# Nanobody design against a Rhizobium BrnT family toxin

Target, a BrnT family toxin from Rhizobium: MKIGGFDWDNGNWPKCGKHGLSKSQIESIFDGDVRVLDDSSDRDEEHRYRGIGKDGDDRYTFIVFCLRRKNRLTLLRPVSARYMHAKEVRHLEQQKA

Starting nanobody (numbered sequentially along the chain): QVQLQESGGGLVQAGGSLRLSCAASGRTDSLQAMGWFRKAPGKEREFVAAILLLIGSIYYADSVKGRFAFSRDNAKNTVYLQMNSLKPEDTAVYYCVASTKFNLRVSRESTYKYWGQGTQVTVSS

Backbone model:
């Protein structure tokens, strides 16, 4: 596997799981397609990306994550994750045209 | 709407070198990955190399590590594959590939929605 891995510590866990997703469910989002919504840097401290993906059960998720460099590896650091509401999914599907 | 145009293929003797190019056009601002697959006669397509543009990291298949070098020219939306120390088993049609989605599974064919027409590389012994 050519993936650098995930960055978990007390700063993002259990906070990232507060909406009911486990670490493994959150990680599974990145084994599928993620549509990245935020392609600009807004803050001085750490650039955050917003994305729409699906977990291992094919449910739409909204995820916020950042990138961390550790020992020549780039790690994905999830910040928050939740399942999308039905109205959000409808808006997403209308935008597919 | 991304179109990919490969060039640089040809015939070369074993031990030689070739440089493949792939130019992307269309909605290139949405690109998240670019890379190369190859198809040899009688074999399934295999991953060669790719970059995840968000991370900036380049990934290689084990069979080409140390011999092939992937690079890009941001100004031209073009990627290159420098192929050195070529072997007869490198003979294949090489396809440029791209995705507009971020996906950590860089070696899967289904990760890439956009495929070029392919360029033939033939390595004689």
């Amino acid at each position: 596997m050519k993936i650098g891995g995930f960055d978990w510590d007390n700063g993002n866990w259990p906070k990232c799981g507060k909406h009911g997703l486990s670490k493994s469910q959150i990680e599974s989002i990145f084994d599928g397609d993620v549509r990245v919504l935020d392609d600009s840097s807004d803050r001085d401290e750490e650039h955050r990306y917003r994305g729409i993906g699906k977990d291992g059960d094919d449910r739409y998720t909204f995820i916020v994550f950042c990138l961390r460099r550790k020992n020549r590896l780039t790690l994905l650091r999830p910040v928050s994750a939740r399942y999308m509401h039905a109205k959000e999914v409808r808006h997403l599907e209308q935008q597919k045209a | 709407q991304v179109q990919l145009q490969e060039s640089g293929g040809g015939l070369v003797q074993a031990g030689g070198s070739l440089r493949l190019s792939c130019a992307a056009s269309g909605r290139t601002d949405s690109l998240q990955a670019m890379g190369w697959f190859r198809k040899a006669p009688g074999k399934e397509r295999e991953f060669v190399a790719a970059i995840l543009l968000l991370i900036g990291s380049i990934y290689y298949a084990d069979s080409v590590k140390g011999r092939f070098a992937f690079s890009r020219d941001n100004a031209k939306n073009t990627v290159y594959l420098q192929m050195n120390s070529l072997k007869p088993e490198d003979t294949a049609v090489y396809y440029c590939v791209a995705s507009t989605k971020f996906n950590l599974r860089v070696s899967r064919e289904s990760t890439y929605k956009y495929w070029g027409q392919g360029t033939q590389v033939t390595v004689s012994s």

All structures and effects described here are computed predictions, and none rests on a binding measurement.

## Round 1: L53I

L53I was predicted to be helpful and entered the baseline. Neither leucine nor isoleucine at this CDR2 position kept a steady contact with the target, so the contacts do not explain the gain.

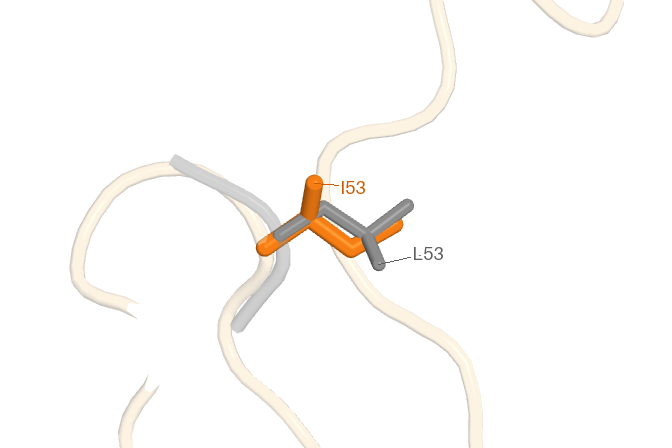
L53I, with no target residue near enough to draw; close-ups show the old side chain in gray, the new one in orange and target residues in blue. The close-ups each come from a single predicted structure, whose polar contacts are dashed; a bond that most other predictions lack is treated as absent in the text.

## Round 2: F102T

F102T was predicted to be very harmful and was dropped. In CDR3, F102 had rested against the target's F30 and L76 and formed a backbone-to-backbone hydrogen bond with its V34. The variant could not be placed reliably on the target, probably because a small, polar threonine cannot cover that hydrophobic patch.

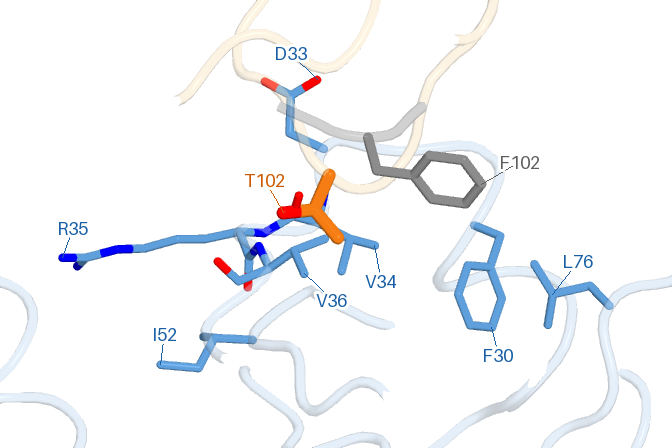
F102T laid onto the earlier design's pose, with target residues F30, D33, V34, R35, V36, I52 and L76.

## Round 3: L104A+R105V

L104A+R105V was rejected as very harmful in the prediction. The binder's L104 had touched target F6 and F30, with a main-chain hydrogen bond to F30, while R105 lay against target D31. No dependable binding mode remained. Losing leucine's hydrophobic bulk was a plausible cause, but this round could not separate the two swaps.

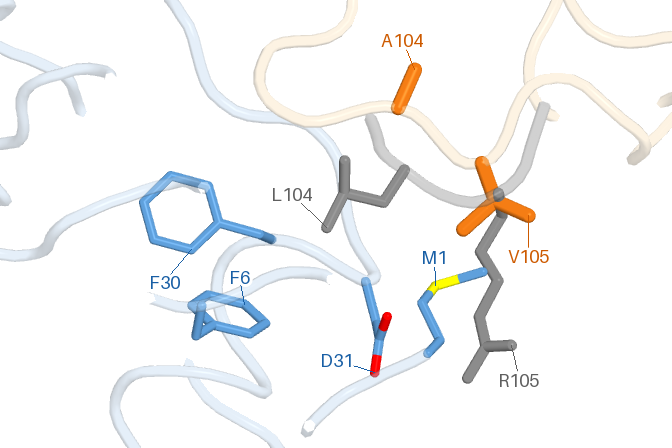
L104A+R105V laid onto the earlier design's pose, with target residues M1, F6, F30 and D31.

## Round 4: N103G

N103G was predicted to do severe harm, and the baseline stood. The CDR3 asparagine had sat against target G32 and hydrogen-bonded to target D33. With glycine, the binder's placement became uncertain. Removing the amide side chain may have both cost a polar anchor and loosened the loop.

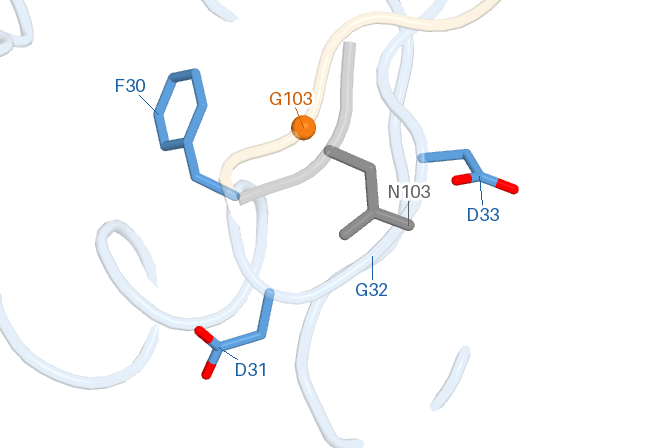
N103G with target residues F30, D31, G32 and D33.

## Round 5: K101I

K101I was predicted to be harmful and was not kept. The CDR3 lysine had lain along target D33, V34 and R35. Isoleucine retained D33 and R35 but lost V34, and a new hydrogen bond from binder R105 to the backbone of target D31 did not compensate. A shorter, β-branched side chain may span this stretch less well.

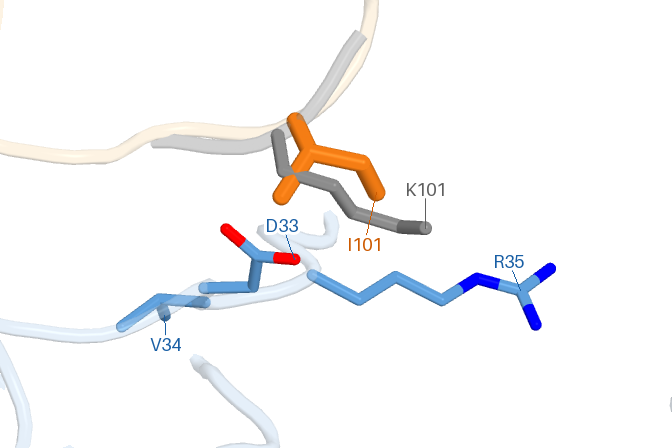
K101I with target residues D33, V34 and R35.

## Round 6: L54P

L54P proved very harmful in the prediction and was discarded. In CDR2, L54 had nestled against target Y49 and F65, whereas proline met V36 in a shifted pose. Binder I55 moved from target T74 to Y49, and binder K101 lost target V34 and R35. Binder Q32 gained a hydrogen bond to the backbone of target V36, which F102 now touched too. Leucine's fit against the aromatic rings had probably helped hold the original orientation.

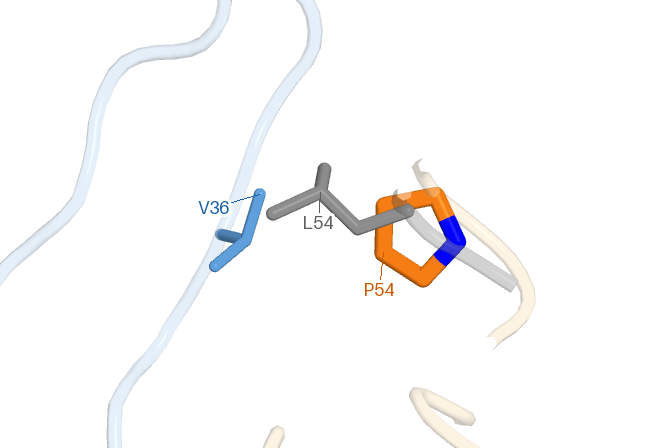
L54P with target residue V36, the old binder laid onto the new pose.

## Round 7: F102S+N103S

F102S+N103S was predicted to be highly harmful, leaving the baseline unchanged. The swaps removed the ring that met target F30 and L76 and shortened the residue that bonded to target D33, and no trustworthy pose emerged. Both positions had already proved sensitive alone, so either swap could have been responsible.

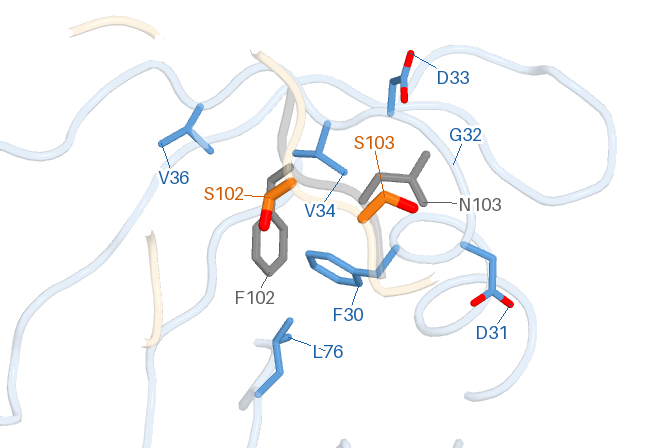
F102S+N103S laid onto the earlier design's pose, with target residues F30, D31, G32, D33, V34, V36 and L76.

## Round 8: N103Y

N103Y was set aside after it was predicted to be very harmful. Asparagine's contacts with target G32 and D33 gave way to an unresolved binding mode. Tyrosine can also donate a hydrogen bond, but from the end of a bulky ring. Together with the glycine result, this suggested a need for a compact polar group with the right reach.

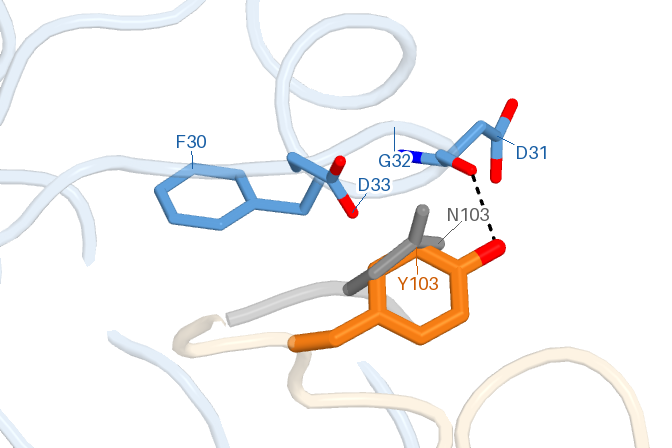
N103Y with target residues F30, D31, G32 and D33.

## Round 9: L54V+L104V

L54V+L104V was predicted to be very harmful and went no further. The pose shifted, and both binder positions traded hydrophobic contacts for main-chain hydrogen bonds. Position 54 left target Y49 and F65 for the backbone of K2, while position 104 left target F6 and F30 for Y49. Binder I55 again moved from target T74 to Y49, and K101 lost target V34 and R35. Valine may be too short at either site or both.

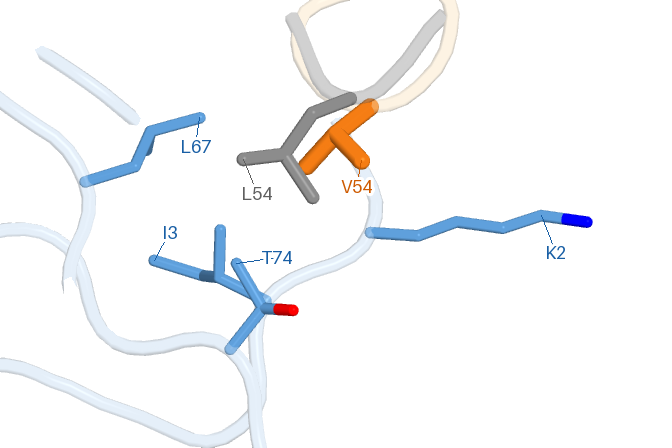
L54V with target residues K2, I3, L67 and T74, the old binder laid onto the new pose.

## Round 10: R105G

R105G was predicted to be harmless, but with no gain it was not adopted. Arginine had leaned on target D31, which glycine only grazed. Binder R108 gained a salt bridge to D31, perhaps making up the difference. This tolerance pointed to L104A as the likelier problem in round 3, although valine at 105 was never tested alone.

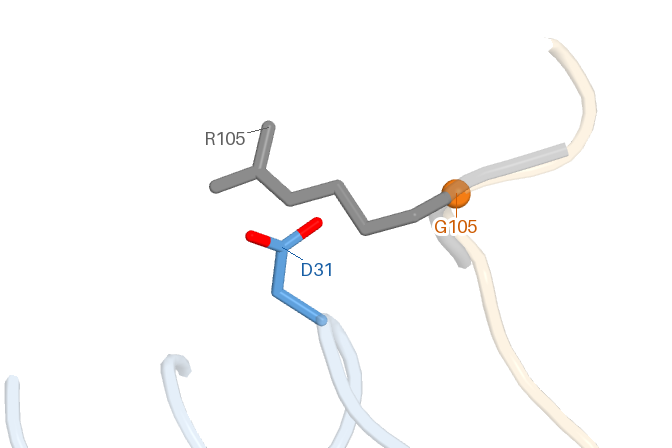
R105G with target residue D31.

## Round 11: G56D+R105S

The prediction found G56D+R105S helpful, and both swaps joined L53I in the baseline. Position 56 in CDR2 had no stable target contact before or after. At 105, arginine's contact with target D31 became a serine hydrogen bond to that residue's backbone, and binder V106 gained contact with target I3. A short polar side chain may suit this spot, but neither swap was isolated for credit.

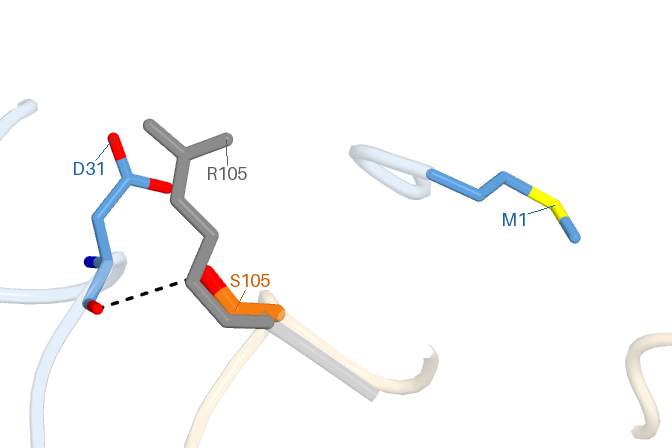
R105S with target residues M1 and D31.

## Round 12: Y59F+N103R

Y59F+N103R was predicted to be severely harmful and was rejected. Y59 in CDR2 had touched target I3, while N103 met target G32 and D33 and hydrogen-bonded to the latter. The variant had no convincing placement. Arginine could in principle pair with an aspartate, but its length may not fit here; this round alone could not assign the blame.

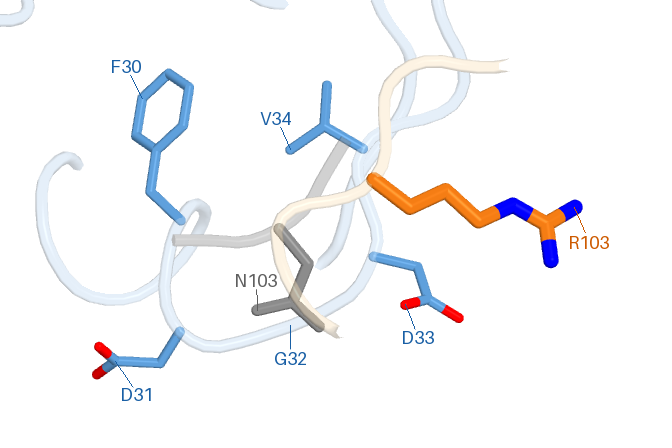
N103R with target residues F30, D31, G32, D33 and V34.

## Round 13: S57P

S57P was harmful by prediction, so serine stayed. This CDR2 residue had only brushed target T74, and proline only brushed target I3. In CDR3, F102 gained contact with target V34, but L104 lost target L76 and V106 lost target I3. Proline's constrained backbone may have disturbed the neighbouring loop indirectly.

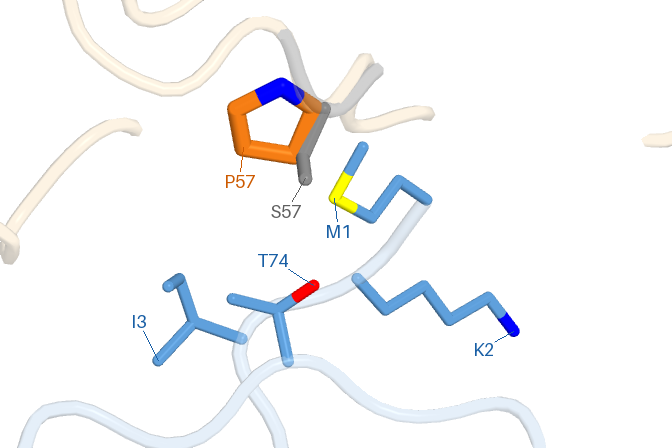
S57P with target residues M1, K2, I3 and T74.

## Round 14: S107P

S107P was predicted to be very harmful and was not retained. The CDR3 serine had touched target M1 and hydrogen-bonded to its backbone; with proline, the complex could not be modelled with confidence. Proline lacks both a hydroxyl and a backbone NH, so lost hydrogen bonding or a distorted loop could account for this.

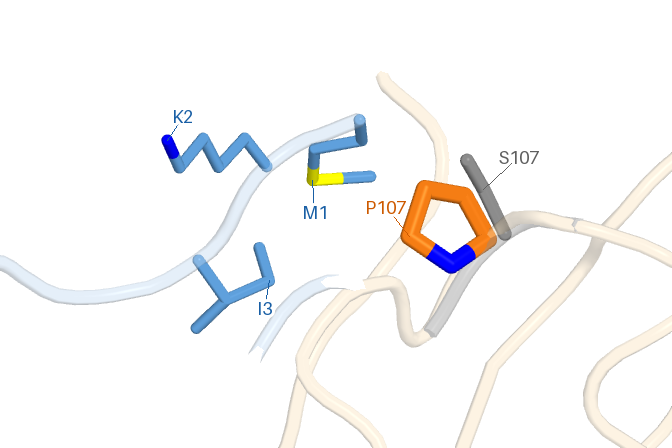
S107P laid onto the earlier design's pose, with target residues M1, K2 and I3.

## Round 15: Y59F

Alone, Y59F was predicted to be harmless, though it offered no advantage and the baseline kept tyrosine. Phenylalanine preserved the contact with target I3, suggesting that the hydroxyl was dispensable. This implicated N103R in the loss seen in round 12.

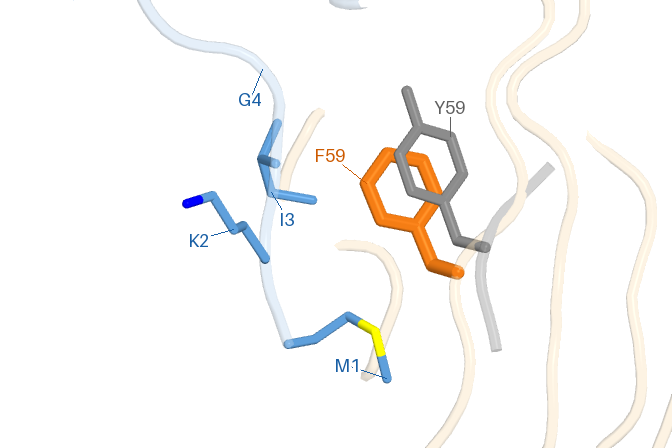
Y59F with target residues M1, K2, I3 and G4.

## Round 16: F102W

F102W was dropped because it was predicted to be very harmful. Phenylalanine's seat against target F30 and L76, with its main-chain bond to V34, was replaced by no reliable pose. Tryptophan is aromatic but larger. Since the smaller threonine had also fared badly, the site appeared to select for shape as well as hydrophobicity.

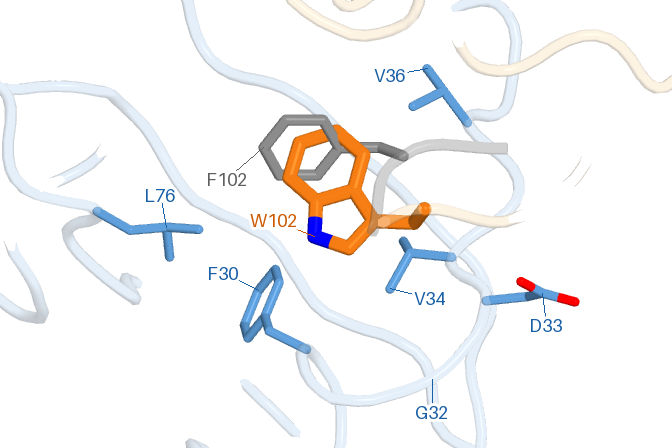
F102W with target residues F30, G32, D33, V34, V36 and L76.

## Round 17: L104I

L104I was predicted to be highly harmful, and leucine remained. L104 had contacted target F30 and L76 and shared a backbone hydrogen bond with F30, but the isoleucine variant could not be positioned confidently. The two residues are isomers, so branching next to the backbone probably spoiled the fit or the loop's conformation.

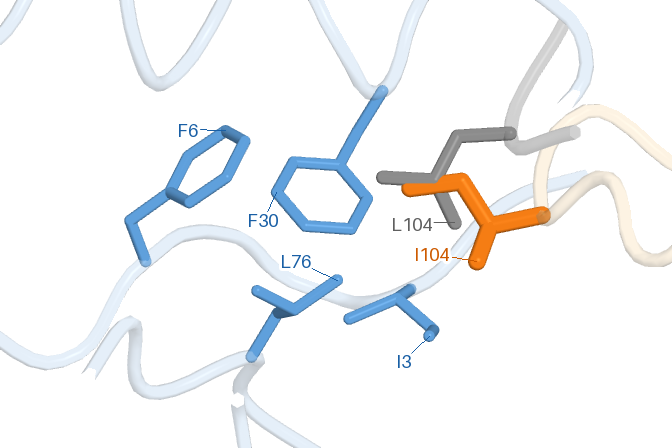
L104I with target residues I3, F6, F30 and L76.

## Round 18: K101Y

K101Y was predicted to be helpful and became the baseline. Tyrosine kept lysine's contacts with target D33, V34 and R35, so the gain came without a new partner. Unlike isoleucine, it still reached V34. Its ring may cover this stretch more fully than lysine, without placing a positive charge near target R35.

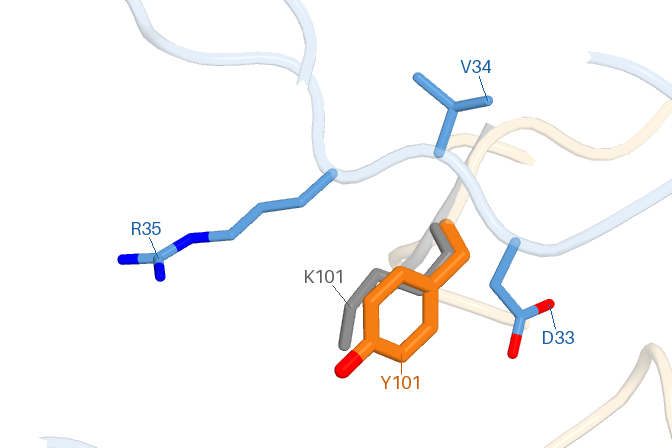
K101Y with target residues D33, V34 and R35.

## The best design

The best design carried L53I+G56D+K101Y+R105S. It was predicted to be far better than the start, and its interface was modelled with confidence.

Final nanobody: QVQLQESGGGLVQAGGSLRLSCAASGRTDSLQAMGWFRKAPGKEREFVAAILILIDSIYYADSVKGRFAFSRDNAKNTVYLQMNSLKPEDTAVYYCVASTYFNLSVSRESTYKYWGQGTQVTVSS

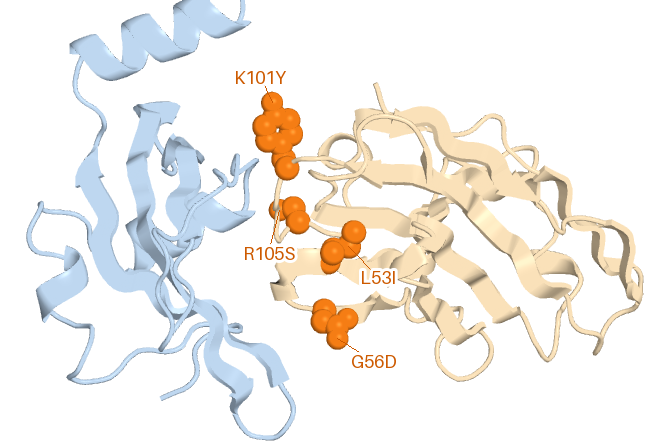
The whole final complex, with the target in pale blue, the binder in pale orange and the side chains that differ from the start as orange spheres.

## What this target wants from a binder

The predictions favored a CDR3 running along target F30 to R35, secured by backbone hydrogen bonds to F30 and V34. Its core was phenylalanine at 102 against target F30 and L76, asparagine at 103 bonding to target D33, and leucine at 104 against target F6, F30 and L76. Every variant that altered these positions was predicted to be much worse, even with close substitutes.

The flanks allowed more freedom. Position 101 favored tyrosine over lysine, and lysine over isoleucine. Position 105 did not need arginine: serine there bonded to the backbone of target D31, as did binder R108. In the final model, binder K113 also formed a salt bridge with target D33, and Q32 in CDR1 touched target V36.

In CDR2, the predictions favored leucine at 54 against target Y49 and F65, beside I55 against target L67 and T74, and accepted tyrosine or phenylalanine at 59. They argued against proline at binder positions 54, 57 and 107, and against changing the size or branching of the side chains at 102 to 104.